Designing a minibinder for a ribonuclease P protein

The target is the protein component of ribonuclease P from Desulfonatronovibrio.

Target sequence: MVRLTYGRHLRITKRPLFQECYSRGRRYLTASFIIFIRPNDLPNFRLGIAVPGKVGTAVKRNRIKRLVRECFRLNQYQVKIKSDIVVVCKRKPGLENLNQAMVNNEIMTLLDRVARLKPGLDQS

Starting minibinder: EDENKSKFFKINAKGMTKKEIIKEAKEMMKELKVKENEYQMFEEEDKKAYNIFVEYKKDGITYLYIFQFKLQ

This is the structural model for those sequences.
């Protein structure tokens, strides 16, 4: 059985890189997230996740981060864009009801649309 | 979704409090003629900046404004 992994080197952890995505990246909205996409010169995408403090408790925020990470881990070979991707969780009602299927649908639907409508971001 | 639906602003906010920053962001939205009940606002803070994200709808289109209030 092959288990999917998502390497630690594929995570954006440095705050200046988040700020570059905010200022210079293309910006996309889903129901629960703002997704910033900025092309990089790497063979892979990199993922950064921001869940602002006003979204909720640390437990609630960490749960949302796990859902987003798991989405990218399970679908990593379908993410064709070679970009830094920053996912910011919006503050909205109903975030406690988010589940893996909802997060996957929101994010992957957007990424598929971006790849189809913005071919310069699709680096397969 | 493209760049025409979002805008990014840098604002010098050295010495401003969080309350002052939020008030300034609301005044900027008022200048854009967007009523307070028509947008959703939330913030993300780091050491050097207070980022305010504003989402609103007009004519079926969702817009995103990002106000980066520079603290340093």
């Amino acid at each position: 059985m092959v288990r999917l992994t998502y390497g630690r080197h594929l995570r954006i952890t440095k705050r200046p890189l988040f700020q570059e995505c905010y200022s210079r990246g293309r910006r996309y909205l889903t129901a629960s997230f703002i997704i910033f996409i900025r092309p990089n010169d790497l063979p892979n995408f990199r993922l950064g996740i921001a869940v602002p403090g006003k979204v909720g408790t640390a437990v609630k925020r960490n749960r949302i981060k796990r859902l987003v990470r798991e989405c990218f881990r399970l679908n990593q070979y379908q993410v064709k864009i070679k970009s830094d991707i920053v996912v910011v969780c919006k503050r909205k009602p109903g975030l406690e009801n988010l589940n893996q299927a909802m997060v996957n649908n929101e994010i992957m639907t957007l990424l598929d649309r971006v790849a189809r409508l913005k071919p310069g971001l699709d680096q397969s | 979704e493209d760049e025409n639906k979002s805008k990014f602003f840098k604002i010098n906010a050295k010495g401003m409090t969080k309350k002052e920053i939020i008030k300034e962001a609301k005044e900027m939205m008022k200048e854009l003629k967007v009523k307070e009940n028509e947008y959703q606002m939330f913030e993300e803070e780091d050491k050097k900046a207070y980022n305010i994200f504003v989402e609103y709808k007009k004519d079926g289109i969702t817009y995103l404004y990002i106000f980066q209030f520079k603290l340093q």

Every structure here, and every gain, loss or tie in binding, is a computed estimate rather than a measurement.

1. The starting design, our first parent, has no reliable placement on the target, so its Glu1 and Phe53 have no known partners. Could you say whether replacing Glu1 with Tyr and Phe53 with Tyr favors binding? Prediction: no, the pair is unfavorable. The variant finds no convincing position either, so no contacts explain the decline, and we keep the parent.

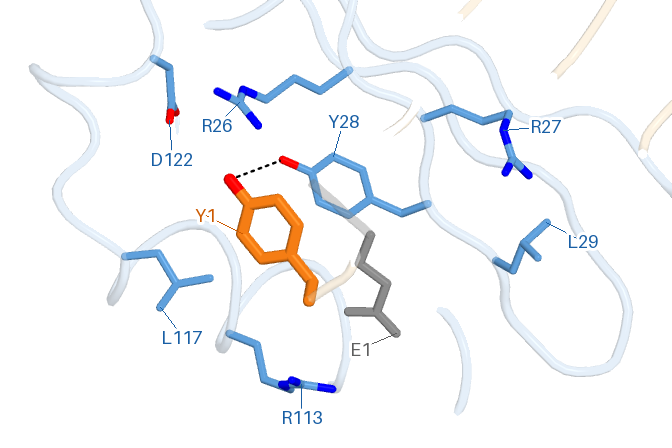
Glu1 to Tyr near target Arg26 to Leu29, Arg113 and Leu117, with the old side chain gray, the new one orange and target residues blue. These views use one predicted model apiece and draw its polar contacts as dashes; the text goes by what most predictions agree on, which may be fewer bonds.

2. Binder Asn4, in the N-terminal loop, likewise has no established contacts. How would Asn4 to Val change engagement with the target? Prediction: it strengthens engagement greatly. A credible complex appears, in which Val4 makes a backbone-to-backbone hydrogen bond with target Arg27 and rests against Arg27 and Leu29. Valine favors an extended backbone, so it probably helps this loop lie along the target's strand while covering nonpolar surface. This variant becomes the parent.

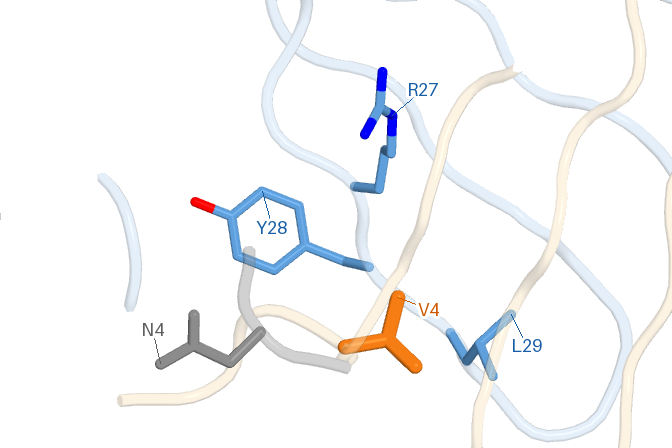
Asn4 to Val beside target Arg27, Tyr28 and Leu29, with the old binder laid onto the new pose.

3. Next door, binder Glu3 lies against target Arg26, Arg27 and Tyr28 and hydrogen-bonds to the Arg27 backbone. Does Glu3 to Asp weaken the interaction? Prediction: yes, it weakens it. Asp3 bonds to the backbone of target Arg27 and Leu29, still touches Tyr28, and takes over the Arg113 salt bridge from binder Asp2, which moves to Arg26 and Arg27. Binder Val4 and Ser6 lose their hydrogen bonds to Arg27. The loop seems to slip along the strand into a poorer alignment, so Glu3 stays.

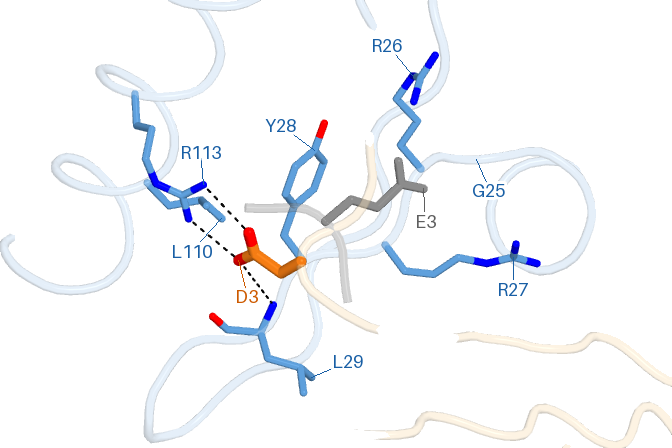
Glu3 to Asp with target Gly25 to Leu29, Leu110 and Arg113.

4. In the binder's third strand, Asn51 hydrogen-bonds to target Gln19 and leans on Tyr22. Judge the Asn51 to Ala variant: does binding drop? Prediction: yes, it drops steeply. Ala51 still touches Tyr22, but the hydrogen bond is gone and the binder shifts, with its Phe42 leaving target Ile34, Lys90 and Arg91 for Ala50. A methyl group may be too small to seat the sheet against the target's helix. We keep Asn51.

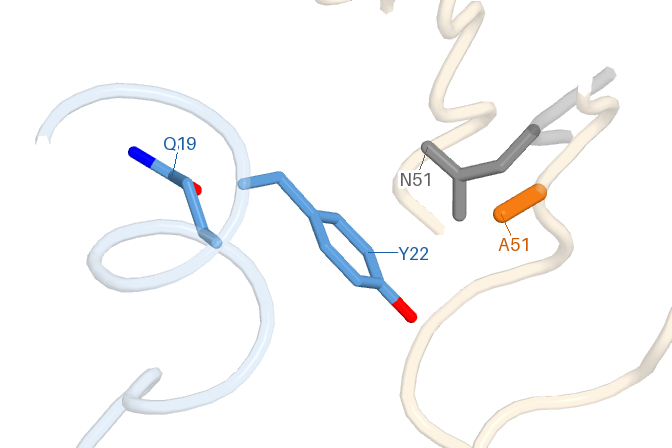
Asn51 to Ala with target Gln19 and Tyr22.

5. Binder Glu43, in the second strand, lies against target Lys54 and forms a salt bridge with it. Is Glu43 to Trp a neutral change for binding? Prediction: yes, about neutral. Trp43 finds no lasting partner, and binder Phe42 loses its contacts with target Ile34, Lys90 and Arg91. However, binder Glu36 now pairs with Lys54, and binder Gln40 reaches target Pro52 and the Cys89 backbone, which may compensate. The parent stands.

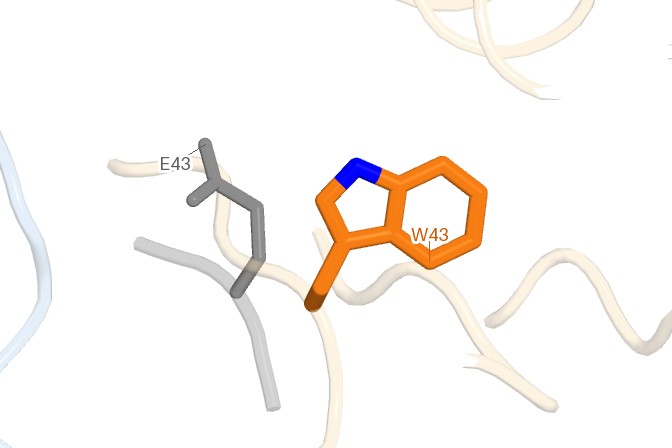
Glu43 to Trp, with the old binder laid onto the new pose and no target residue near enough to draw.

6. Binder Gln68, in the fourth strand, hydrogen-bonds to target Gln19. Does Gln68 to Met sacrifice binding strength? Prediction: no, strength is roughly preserved. Met68 settles against target Gln19 and Tyr22, so nonpolar contact apparently substitutes for the hydrogen bond. Binder Glu44 and Asp46 lose their salt bridges to target Arg15 with no evident net cost. Without a gain, Gln68 remains.

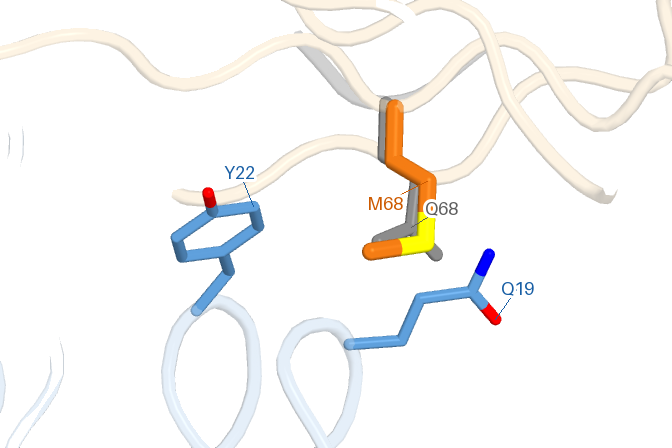
Gln68 to Met with target Gln19 and Tyr22.

7. Return to binder Glu3, which lies along target Arg26 to Tyr28 and bonds to the Arg27 backbone. Would you call Glu3 to Asn a favorable change? Prediction: no, it is strongly unfavorable. Asn3 has no stable hold on the target, and binder Val4 and Ser6 lose their bonds to Arg27. Asp is similar in size and costs less, which suggests that both length and negative charge matter beside these arginines. Glu3 is retained.

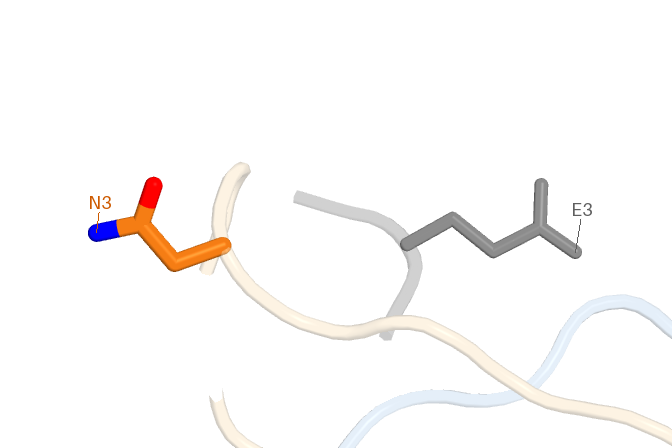
Glu3 to Asn, with the old binder laid onto the new pose and no target residue within drawing range.

8. Binder Ile66, in the fourth strand, sits against target Arg27 and Phe36. What would Ile66 to Gln do to engagement? Prediction: it weakens engagement sharply. Gln66 keeps touching Phe36 and hydrogen-bonds to target Arg27 and the Tyr22 backbone. Yet the binder moves, its Ser6 losing target Arg27 and its Phe8 losing Tyr22. The new bonds probably cannot repay putting a polar amide on a nonpolar patch. The parent is unchanged.

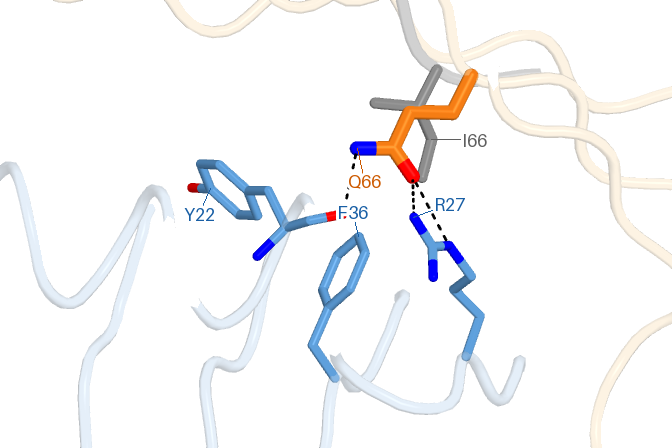
Ile66 to Gln with target Tyr22, Arg27 and Phe36.

9. On the same strand, binder Leu64 contacts target Arg27 and Ile34. Does Leu64 to Phe weaken the interaction? Prediction: yes, severely. The binder no longer has a dependable position on the target. Both residues are hydrophobic, so shape is the likely problem: a broad, rigid ring may not fit where leucine does. Leu64 stays.

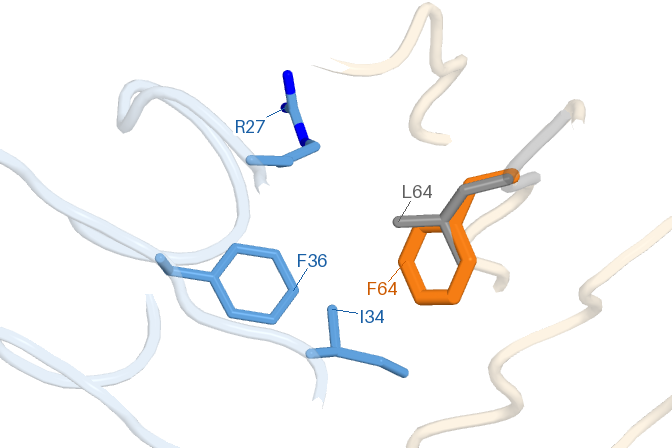
Leu64 to Phe with target Arg27, Ile34 and Phe36.

10. In the binder's first strand, Ser6 hydrogen-bonds to target Arg27, and Phe8 covers target Tyr22 and Ser23. Judge Ser6 to Gly together with Phe8 to Met: does binding drop? Prediction: yes, it drops. Gly6 bonds to Arg27 through its backbone, and Met8 keeps both of the ring's partners. Elsewhere, binder Glu3 and Ile66 loosen from target Arg27, and binder Asp46 loses its bond to Gln19. A floppier strand or the missing ring could be responsible, and we carry neither replacement forward.

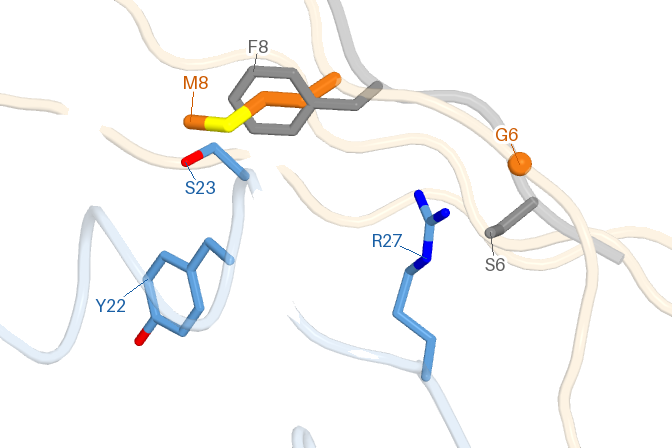
Ser6 to Gly and Phe8 to Met with target Tyr22, Ser23 and Arg27.

11. Binder Val4 holds target Arg27 and Leu29, while binder Glu55, in the third strand, touches Leu29 and forms a salt bridge with Lys90. Is Val4 to Arg with Glu55 to Ala neutral for binding? Prediction: no, it is highly detrimental. No trustworthy complex remains. Arg4 would bring positive charge toward target Arg27, and Ala55 cannot pair with Lys90, so either could be the cause. We keep the parent.

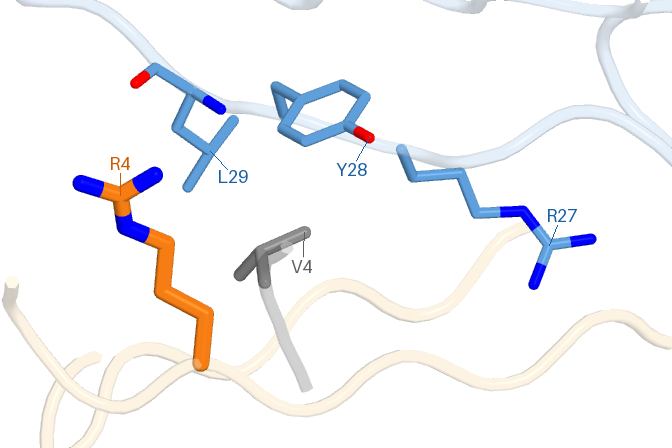
Val4 to Arg near target Arg27, Tyr28 and Leu29, with the variant laid onto the parent's pose.

12. Take binder Val4 again, on target Arg27 and Leu29, along with binder Asn51, on target Gln19 and Tyr22. Does Val4 to Glu with Asn51 to Phe sacrifice binding strength? Prediction: yes, a great deal of it. The binder's placement again becomes uncertain. Glu4 may suit Leu29 poorly, and Phe51 may crowd the target's helix, but their effects cannot be separated. Both are discarded.

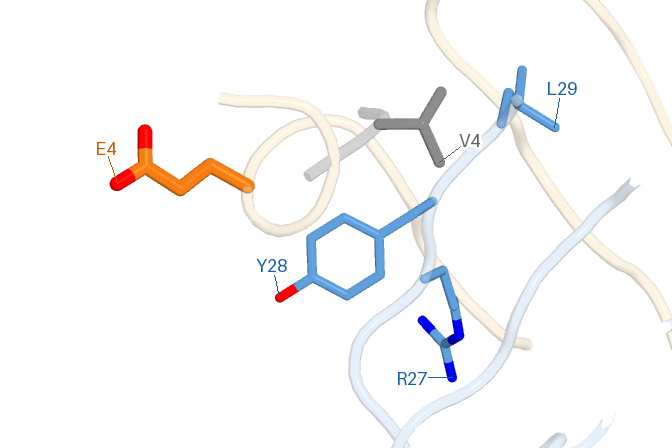
Val4 to Glu near target Arg27, Tyr28 and Leu29, with the variant superimposed on the parent's pose.

13. Binder Glu44, in the second strand, makes a salt bridge with target Arg15, hydrogen-bonds to Tyr22 and touches Ala50. Could you say whether Glu44 to Leu favors binding? Prediction: yes, it is favorable. Leu44 gives up both polar bonds and nestles among target Tyr22, Ala50, Pro52 and Val88. This pocket is largely nonpolar, so it probably accepts leucine more readily than a carboxylate that must shed water. The variant is our new parent.

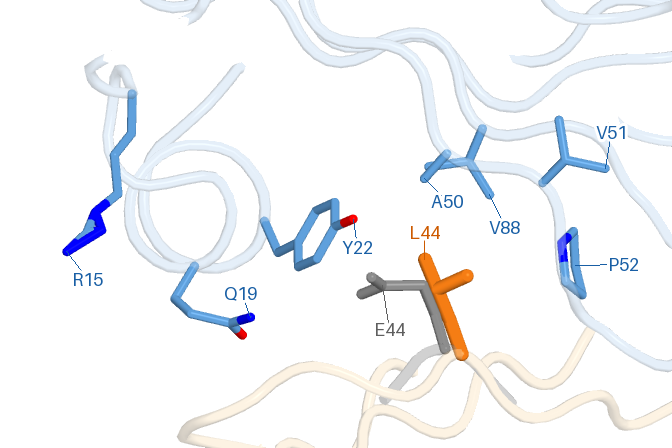
Glu44 to Leu with target Arg15, Gln19, Tyr22, Ala50, Pro52 and Val88.

14. In this parent, binder Glu43 pairs with target Lys54, and binder Ile66 rests on target Arg27 and Phe36. How would Glu43 to Leu with Ile66 to Thr change engagement? Prediction: it weakens engagement greatly. Leu43 only grazes target Pro52, Thr66 only brushes Arg27, and binder Glu3 loses Arg27 too. Steps 5 and 8 make lost nonpolar contact at position 66 the likelier cause, though this pair cannot prove it. The parent stands.

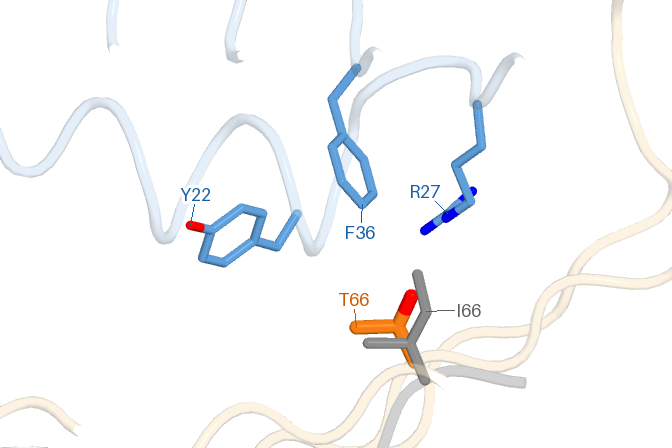
Ile66 to Thr with target Tyr22, Arg27 and Phe36.

15. Binder Glu1 just skims target Leu117, while binder Phe42, in the second strand, contacts target Ile34, Pro52, Val88, Lys90 and Arg91. Does Glu1 to Lys with Phe42 to Tyr weaken the interaction? Prediction: no, the interaction tightens. Lys1 has no persistent partner, and Tyr42 retains just Ile34 and Lys90. The contacts do not explain the gain, and neither replacement can be credited alone. Both enter the parent.

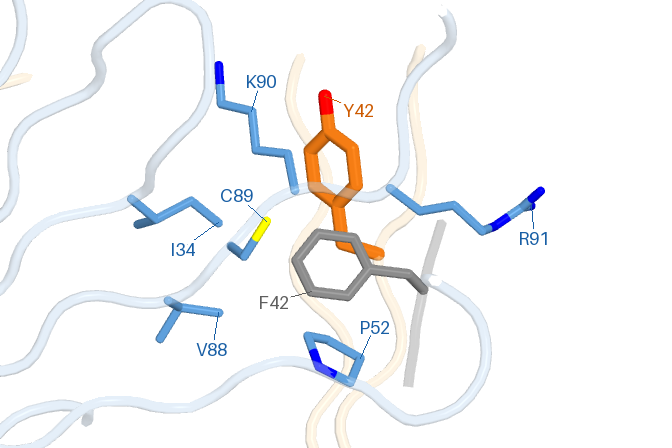
Phe42 to Tyr with target Ile34, Pro52 and Val88 to Arg91.

16. Binder Ala49, in the third strand, hardly reaches target Gln19, and binder Ile66 still lies on target Arg27 and Phe36. Judge Ala49 to Glu with Ile66 to Met: does binding drop? Prediction: no, it holds about steady. Glu49 touches Gln19 and forms a salt bridge with target Arg15, though binder Lys48 also approaches that arginine, perhaps offsetting the attraction. Met66 keeps both of isoleucine's partners, consistent with a need for a sizeable nonpolar side chain. We retain the parent.

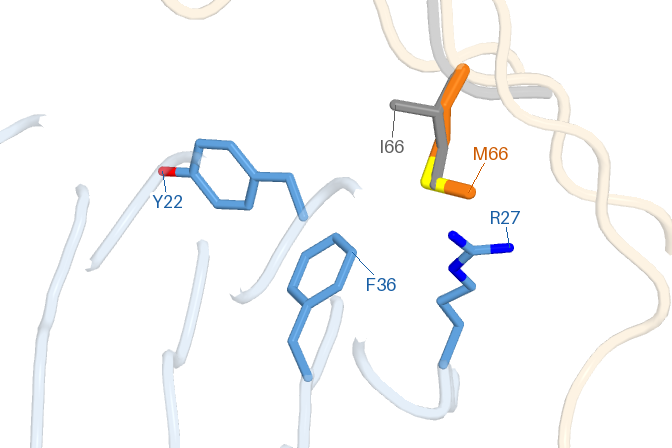
Ile66 to Met with target Tyr22, Arg27 and Phe36.

The best design overall comes from step 15 and carries Glu1 to Lys, Asn4 to Val, Phe42 to Tyr and Glu44 to Leu. It is predicted to bind far better than the starting design, with a confidently modelled interface.

Final minibinder: KDEVKSKFFKINAKGMTKKEIIKEAKEMMKELKVKENEYQMYELEDKKAYNIFVEYKKDGITYLYIFQFKLQ

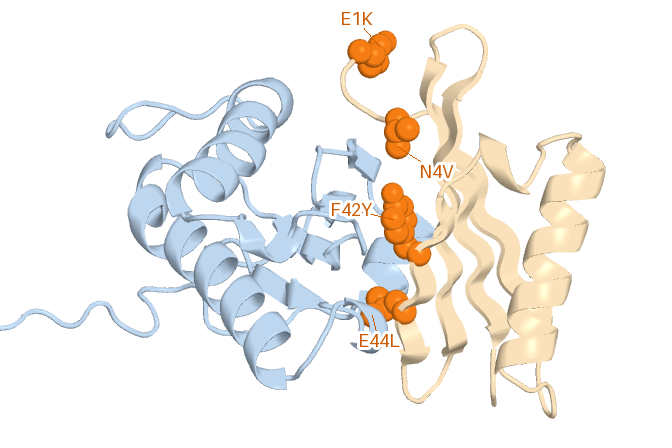
The whole final complex, with the target pale blue, the binder pale orange and side chains that differ from the start as orange spheres.

What does this target want? The predictions favor, first, an extended binder segment along target Arg26 to Leu29. This calls for a long acidic side chain at binder position 3 and a compact, branched hydrophobic one at position 4. Binder Asp2 adds a salt bridge to target Arg113, and binder Ser6 a hydrogen bond to Arg27.

They also favor a well-fitted nonpolar sheet face. Binder Leu44 fills the pocket of target Tyr22, Ala50, Pro52 and Val88, while binder Leu64 and Ile66 cover target Arg27, Leu29, Ile34 and Phe36. Binder Phe8 and Phe53 set rings against target Tyr22, binder Asn51 is preferred to alanine beside the same residue, and binder Tyr42 lies on target Ile34 and Lys90.

Around this core, binder Glu43 and Glu55 pair with target Lys54 and Lys90, and binder Asp46 and Gln68 bond to target Gln19, although positions 43 and 68 each tolerate a nonpolar replacement. The predictions argue against shortening binder Glu3, putting a ring at position 64 or making position 66 polar, and, less certainly, against a charge at position 4. An added hydrogen bond or salt bridge is not expected to help if it unsettles the binder's fit.